# Editing a minibinder against 8-oxo-dGTP diphosphatase

The target is 8-oxo-dGTP diphosphatase from Cyanophyceae.

Target sequence: MTFPSKHKQIGVAVIINDQGEVLIDRRPVGGSFGGLWEFPGGKLEPGETAAECIVREVREEIAIEVAVGESLITIDHSYPQVRLTLYVHLCQYLSGQPQTIACEEIRWVAITDLGEYRFPKANGEIIQALRQKFLS

Starting binder: SLAVLQSYVDGPYLMIMDNEQRRKFGAHLDELLRQLEAGEITDEEAERQVNEYITRMLDEDDF

This is the structural model for those sequences.
């Protein structure tokens, strides 16, 4: 009999500005395993909605205000040690100057240019959903 | 090898880590890589230690 998998719920923000660019950040992981980019986000706290989580994490990590919009994709994967649910929302940038509080670098990137950046393979579904929504 | 450890960075585990956990995990992977390159451990041993680390982190995360 195996123990039940832990379940982690993650809010992920695809933040878009008035020029249609997406905000990405480069992980604070250095060394041989650094240099990977990702979308802002974090774990939901007890009782928190995905939208509430996104607003909180974006403020804490980047110091900007966003309006959380529609769901882009919800990703549900089971791995041997954890079940993972990602609630990915389109977000509109509202105000603030992005700060590298929780990352090494922040960039606004055109959707067509995302392929120039190295992301974890696990983010591929997010990038594909973005391309299908905005480029097809 | 580097490829074995890289697979854990490319997977889902960093998504569930906060920044402190990510920094600690990255440092753990760097040390394992040093040991691998020095011939002190095998790929199998490095993978065992990474999985133990992840399991412990997940158990602690629930408190």
């Amino acid at each position: 009999m195996t123990f039940p998998s832990k379940h982690k719920q993650i809010g992920v923000a695809v933040i878009i500005n008035d020029q249609g660019e997406v905000l990405i950040d480069r992980r604070p992981v250095g060394g041989s395993f650094g240099g990977l980019w990702e979308f802002p986000g974090g774990k939901l706290e007890p009782g928190e909605t995905a939208a509430e989580c996104i607003v909180r994490e974006v403020r804490e990590e980047i110091a900007i205000e966003v309006a959380v919009g529609e769901s882009l994709i919800t990703i549900d994967h089971s791995y041997p040690q954890v079940r993972l649910t990602l609630y990915v929302h389109l977000c509109q940038y509202l105000s603030g100057q992005p700060q590298t509080i929780a990352c090494e670098e922040i960039r606004w990137v055109a959707i067509t240019d995302l392929g120039e950046y190295r992301f974890p393979k696990a983010n591929g579904e997010i990038i594909q959903a973005l391309r299908q929504k905005f480029l097809s | 090898s580097l490829a074995v450890l890289q697979s854990y960075v490319d997977g889902p585990y960093l998504m569930i880590m906060d920044n402190e956990q990510r920094r600690k995990f990255g440092a753990h992977l760097d040390e394992l890589l040093r040991q691998l390159e020095a011939g002190e451990i095998t790929d199998e041993e490095a993978e065992r230690q990474v999985n133990e680390y992840i399991t412990r982190m997940l158990d602690e995360d629930d408190f």

All structures and binding effects here are inferred by computation, and none is measured.

## 1. Aspartate in place of Thr55

Binder Thr55, in helix 4, only grazes the target's Gln81. Where aspartate replaces it, predicted affinity is preserved. Asp55 hydrogen-bonds to that glutamine, while binder Arg23 loses contact with target Pro28. The new bond may do little more than replace bonds to water. The starting design remains the current lead.

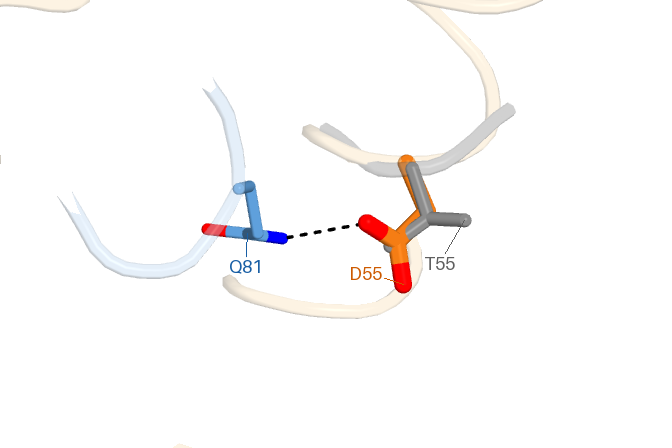
Aspartate in place of Thr55 beside target Gln81, with the old side chain gray, the new one orange and the target blue. Dashes in these pictures mark polar contacts in a single prediction; some don't hold up in repeat predictions, and the text doesn't count them.

## 2. Tyrosine in place of Asn19, asparagine in place of Asp62

Binder Asn19, in helix 3, touches target Ala102 and hydrogen-bonds to its backbone. Binder Asp62, in helix 4, forms salt bridges with target Lys6 and Lys8. As far as predicted binding goes, the pair is neutral and is not kept.

Tyr19 touches the alanine without the hydrogen bond, Asn62 has no steady partner, and binder Arg23 leaves target Pro28. The lost polar bonds may be worth little, or the edits may offset each other.

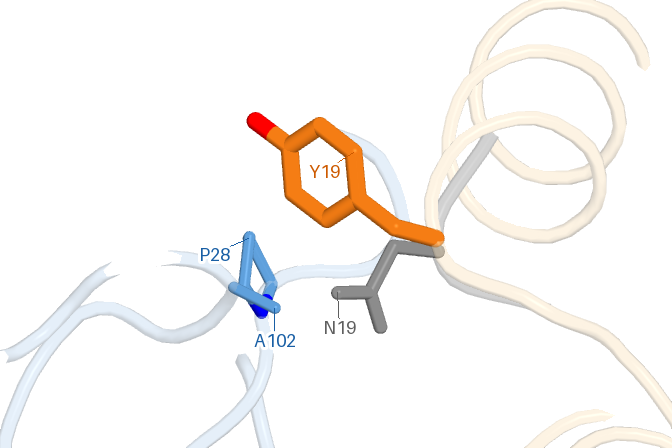
Tyrosine in place of Asn19, with target Pro28 and Ala102.

## 3. Isoleucine in place of Leu33

Binder Leu33, in helix 3, rests against target Phe33. With isoleucine, the binder is expected to hold the target just as firmly. Ile33 meets the same ring while several other contacts shuffle, suggesting that either branched hydrocarbon serves. Leucine stays.

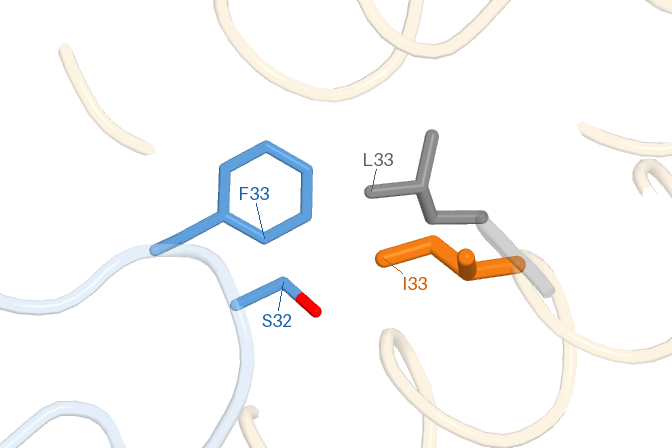
Isoleucine in place of Leu33, with target Ser32 and Phe33.

## 4. Histidine in place of Asp30

Binder Asp30, in helix 3, hydrogen-bonds to the backbone of target Ser32. Versus the current lead, the histidine mutant is predicted to be an equally good binder. His30 bonds instead to the backbone of target Gly30 and leans on target Phe33. This looks like an even trade along one loop, and the edit is not kept.

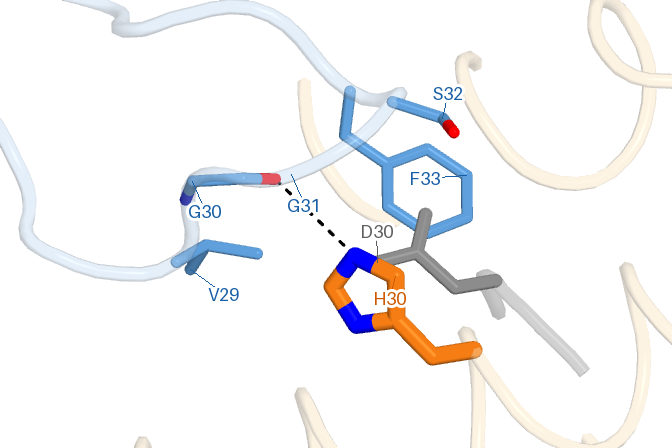
Histidine in place of Asp30, with the target loop from Val29 to Phe33.

## 5. Methionine in place of Ile16

Binder Ile16, in helix 2, contacts target Lys8 and Ile10, and its backbone hydrogen-bonds to target Lys43. Where methionine replaces it, predicted affinity climbs.

Of those partners Met16 keeps only Lys8, but it reaches target Val82 and Leu84. Binder Leu58 also gains target Val82, and binder Arg22 gains target Arg27. The longer, unbranched side chain probably fits this hydrophobic strand surface better. This mutant becomes the current lead.

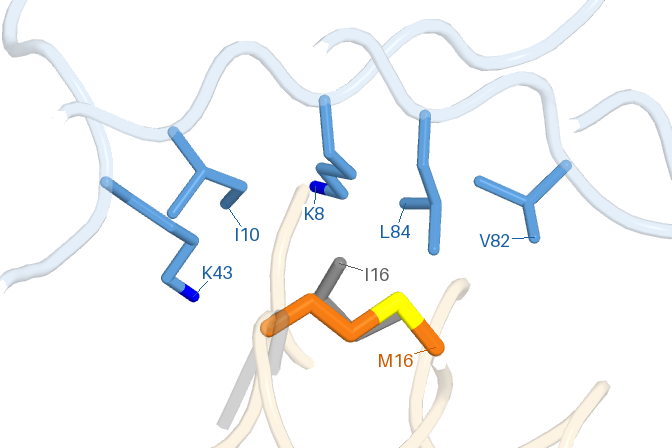
Methionine in place of Ile16, with target Lys8, Ile10, Lys43, Val82 and Leu84.

## 6. Phenylalanine in place of Asn19, asparagine in place of Leu58

Binder Asn19 now touches target Pro28 and bonds to the backbone of target Ala102. Binder Leu58, in helix 4, lies against target Lys6, Gln81 and Val82. For predicted binding, the pair is detrimental and is dropped.

Phe19 touches both old partners without the hydrogen bond, while Asn58 makes only a backbone hydrogen bond to target Lys6. Since an aromatic residue at 19 is tolerated in mutant 2, losing the leucine is the likelier cause, though neither edit is isolated.

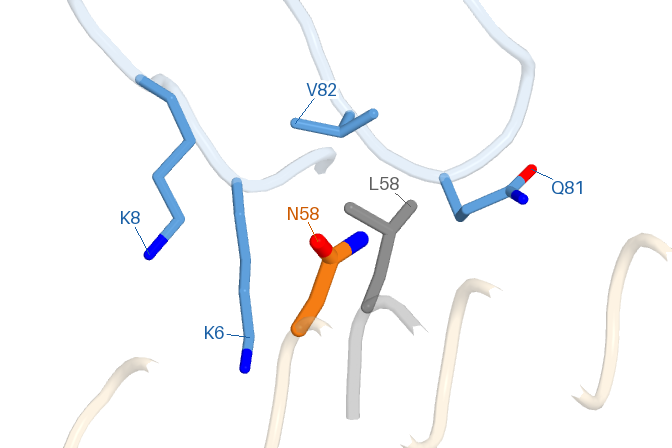
Asparagine in place of Leu58, with target Lys6, Lys8, Gln81 and Val82.

## 7. Serine in place of Gly11

Binder Gly11, linking helices 1 and 2, just brushes target Pro120 and Ala122. With serine, the modelled grip on the target is just as firm. Ser11 only skims target Tyr79 and Ala122, so it probably adds little. Binder Met15 loses target Ala122 and Asn123 at no apparent net cost. Glycine stays.

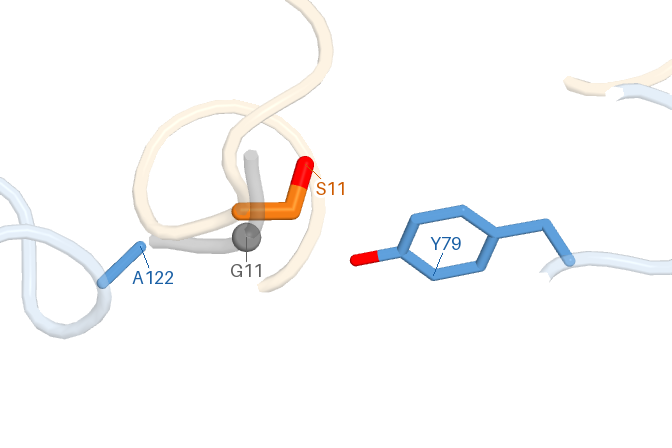
Serine in place of Gly11, with target Tyr79 and Ala122.

## 8. Glutamate in place of Gly11

The same glycine, hardly in contact with target Pro120 and Ala122, now gives way to a charged residue. Versus the current lead, this mutant is expected to bind equally well. Glu11 touches and hydrogen-bonds to target Tyr79, while binder Met15 again loses target Ala122 and Asn123. The cost of stripping water from a carboxylate may cancel the gain. The current lead is unchanged.

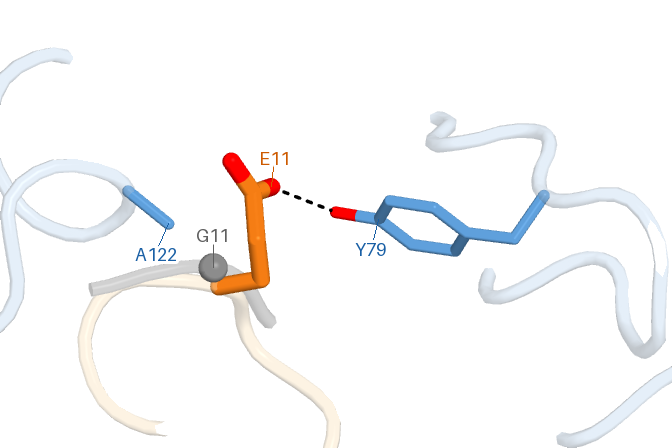
Glutamate in place of Gly11, with target Tyr79 and Ala122.

## 9. Serine in place of Met15

Binder Met15, in helix 2, sits against target Leu86, Ala122 and Asn123. Where serine takes over, computed affinity rises. Ser15 scarcely reaches target Ile10 and Leu86, so the contacts do not explain the gain. Perhaps methionine is crowded here, or costly to immobilize. The edit joins Met16 in the current lead.

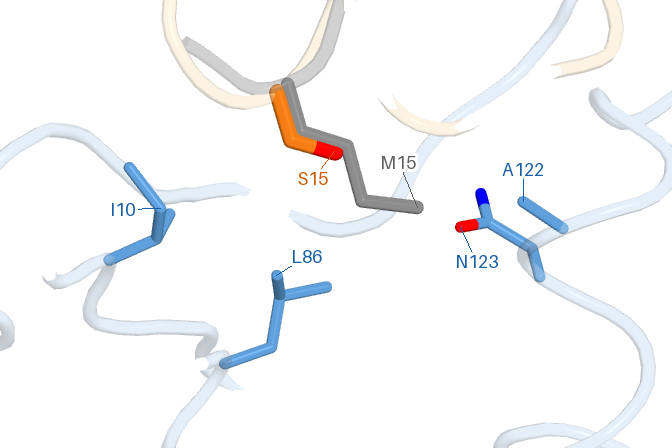
Serine in place of Met15, with target Ile10, Leu86, Ala122 and Asn123.

## 10. Glutamate in place of Leu14

Binder Leu14, in helix 2, contacts target Val29. As far as modelled binding goes, glutamate is detrimental. Glu14 forms a salt bridge with target Arg27, but the valine contact disappears. Binder Arg22 also loses that arginine, and binder Asn19 and Arg23 lose target Pro28. The charge pair apparently cannot repay the lost packing along this loop, and leucine stays.

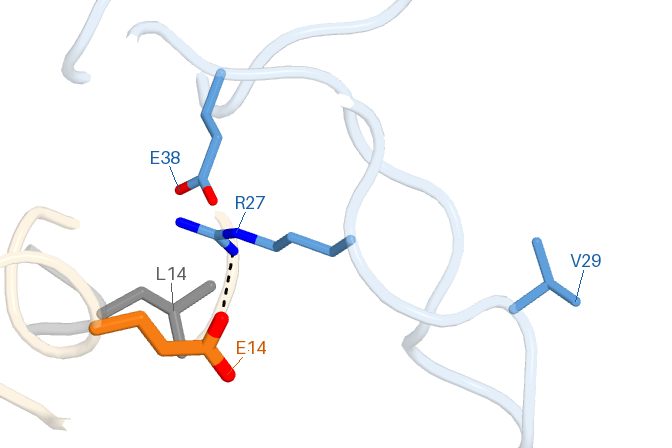
Glutamate in place of Leu14, with target Arg27, Val29 and Glu38.

## 11. Lysine in place of Val9, tryptophan in place of Met16

Binder Val9, in helix 1, touches target Phe33 and Leu36, while binder Met16 touches target Lys8, Val82 and Leu84. With both edits, the binder is predicted to hold the target far less firmly.

Lys9 loses target Leu36, Trp16 loses target Val82, and binder Leu2 and Leu5 come off target Phe33. A charge in a hydrophobic cluster, an oversized ring on the strands, or both could be responsible. Neither edit is kept.

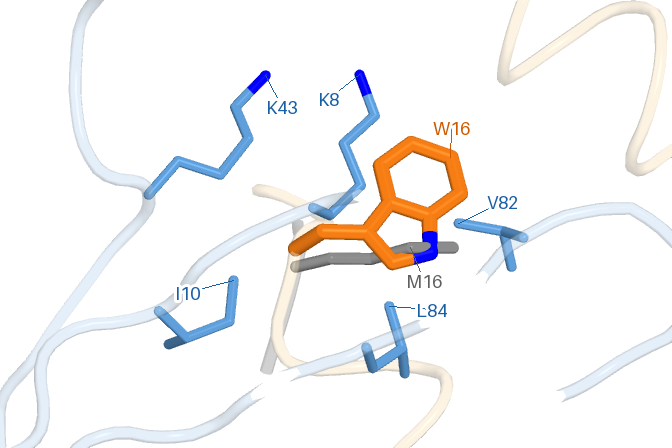
Tryptophan in place of Met16, with target Lys8, Ile10, Lys43, Val82 and Leu84.

## 12. Valine in place of Leu29, threonine in place of Leu58

Binder Leu29, in helix 3, presses on target Phe33, and binder Leu58 on target Lys6, Gln81 and Val82. Versus the current lead, this mutant is predicted to be much the weaker binder.

Val29 merely grazes target Ser32, and Thr58 retains only target Val82. Binder Leu5, Val9 and Leu14 also lose hydrophobic contacts. Both replacements are shorter and beta-branched, which may hurt packing and helix stability, but their effects cannot be separated. Both leucines stay.

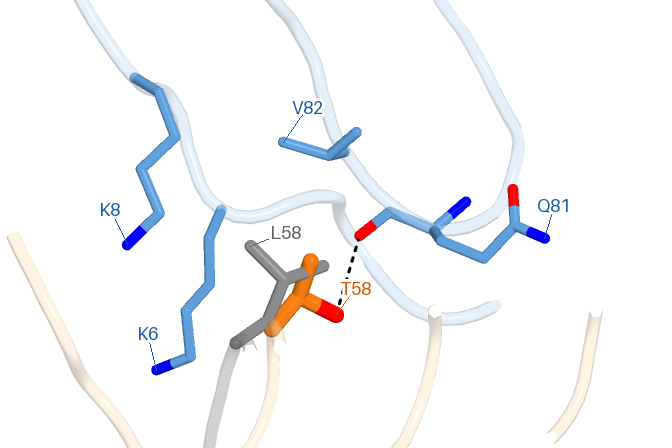
Threonine in place of Leu58, with target Lys6, Lys8, Gln81 and Val82.

## 13. Proline in place of Asp10

Binder Asp10 ends helix 1 and makes backbone-to-backbone hydrogen bonds with target Lys121 and Ala122. Where proline replaces it, predicted affinity falls sharply. The mutant cannot be placed reliably on the target, so its contacts are unknown. Proline lacks an amide hydrogen and restricts the backbone, which plausibly distorts the turn that presents those bonds. Aspartate stays.

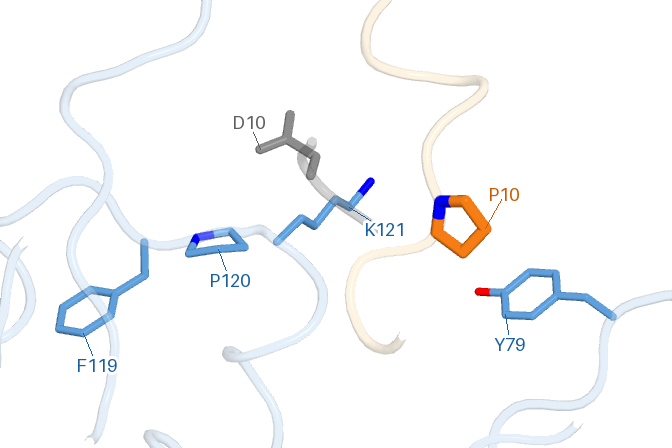
Proline in place of Asp10, overlaid on the current lead's pose, with target Tyr79, Phe119, Pro120 and Lys121.

## 14. Isoleucine in place of Arg23

Binder Arg23, in helix 3, lies against target Pro28. For computed binding, isoleucine is detrimental. Ile23 hardly reaches the proline, and binder Leu14 loses target Val29. Mutants 1 to 4 shed the proline contact without penalty, so that loss alone is a poor explanation, and the change at binder Leu14 may matter more. Arginine stays.

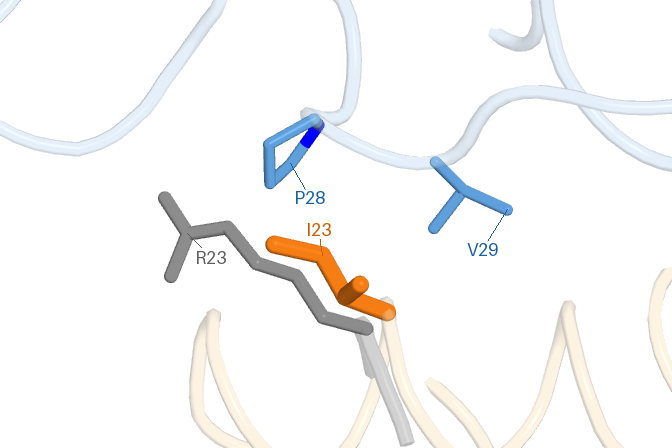
Isoleucine in place of Arg23, with target Pro28 and Val29.

## 15. Phenylalanine in place of Leu58

Binder Leu58, nestled among target Lys6, Gln81 and Val82, is now edited alone. With phenylalanine, the binder is expected to hold the target less firmly. On the target, the ring keeps Val82 and gains Lys8 but gives up Lys6 and Gln81. The site seems to need leucine's shape as well as its hydrophobicity, and the edit is dropped.

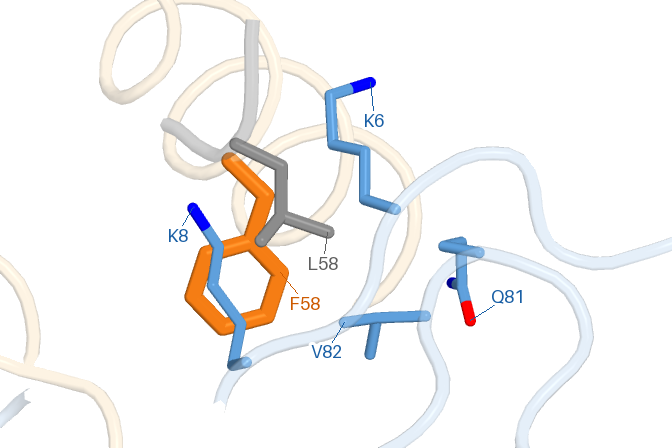
Phenylalanine in place of Leu58, with target Lys6, Lys8, Gln81 and Val82.

## 16. Glycine in place of Leu5

Binder Leu5, in helix 1, helps surround target Phe33. Versus the current lead, the glycine mutant is modelled as a far weaker binder. Gly5 has almost no contact with the ring, and binder Asn19 and Arg23 lose target Pro28. Glycine probably leaves a cavity and loosens the helix. Leucine stays.

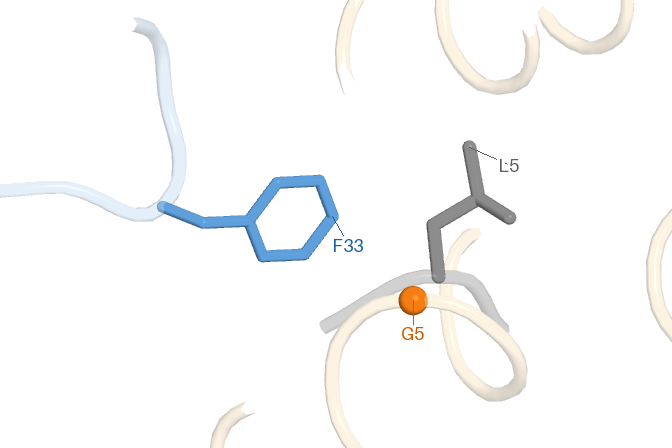
Glycine in place of Leu5, with target Phe33.

## 17. Glycine in place of Pro12, glutamine in place of Phe63

Binder Pro12 starts helix 2 and touches target His77, Tyr79, Leu84 and Ala122. The binder's terminal Phe63 has no stable target contact. Where both edits are made, predicted affinity climbs.

The backbone of Gly12 hydrogen-bonds to target Tyr79, and that of binder Asn51 to target Gln81, while Gln63 remains unengaged. Replacing proline frees an amide hydrogen and may let the backbone settle better, but an indirect contribution from the terminal edit cannot be excluded. Both enter the current lead.

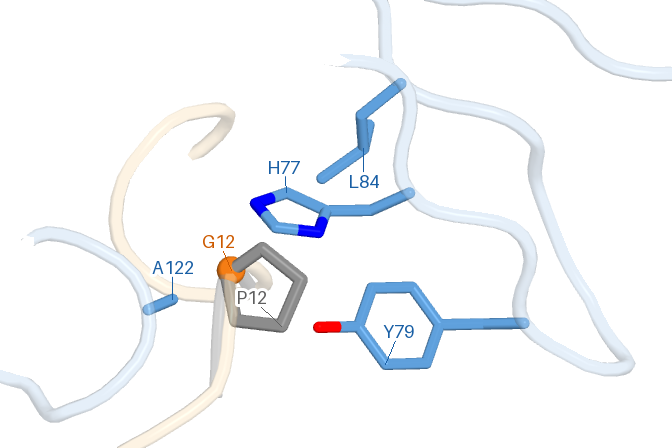
Glycine in place of Pro12, with target His77, Tyr79, Leu84 and Ala122.

## 18. Serine in place of Tyr13

Binder Tyr13, in helix 2, covers target Tyr79, Gln81 and Val82 and hydrogen-bonds to the glutamine. As far as predicted binding goes, serine is detrimental. Ser13 only brushes target Tyr79. New backbone hydrogen bonds, from binder Gly11 to target Tyr79 and binder Met16 to target Lys43, apparently cannot replace the ring's broad contact. Tyrosine stays.

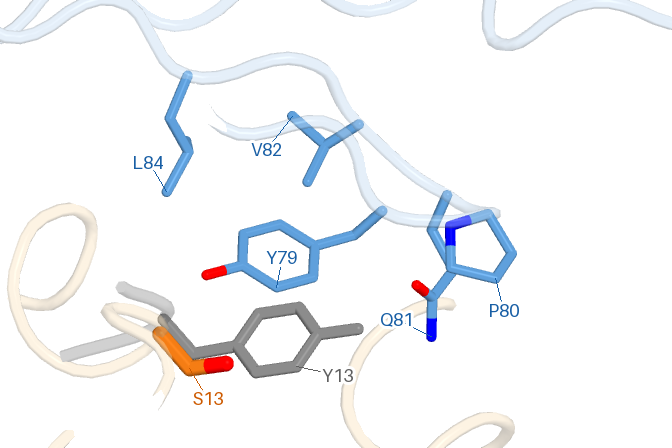
Serine in place of Tyr13, with target Tyr79, Pro80, Gln81, Val82 and Leu84.

## What this target wants from a binder

The best design is mutant 17, predicted to bind far better than the start. It carries glycine in place of Pro12, serine in place of Met15, methionine in place of Ile16 and glutamine in place of Phe63.

Final binder: SLAVLQSYVDGGYLSMMDNEQRRKFGAHLDELLRQLEAGEITDEEAERQVNEYITRMLDEDDQ

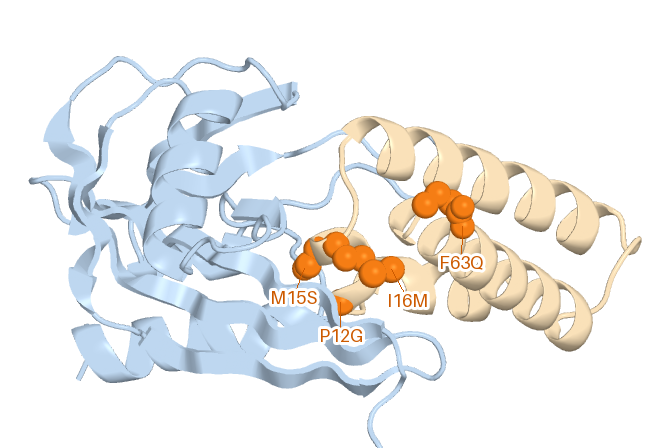
The final complex, with the target pale blue, the binder pale orange and side chains that differ from the start as orange spheres.

The predictions favor an aliphatic cluster around target Phe33, supplied by binder Leu2, Leu5, Val9, Leu29 and Leu33. The evidence is cleanest for Leu5, and binder position 33 also accepts isoleucine. Around target Val82, they favor tyrosine at binder position 13, flexible methionine at 16 and leucine at 58. Along the target's Pro28 and Val29, they favor keeping binder Arg23 and Leu14.

The models also favor preserving the backbone bonds from binder Asp10 to target Lys121 and Ala122. Nearby in the binder, a small serine is preferred to methionine at 15, and glycine appears to suit 12, though it is tested only alongside Gln63. New hydrogen bonds from binder positions 11 and 55 bring no predicted gain.

On single-edit evidence, the predictions argue against glycine at binder position 5, proline at 10, serine at 13, glutamate at 14, isoleucine at 23 and phenylalanine at 58. Lysine at 9, tryptophan at 16, phenylalanine at 19, valine at 29 and small polar residues at 58 are also suspect, but appear only in paired edits.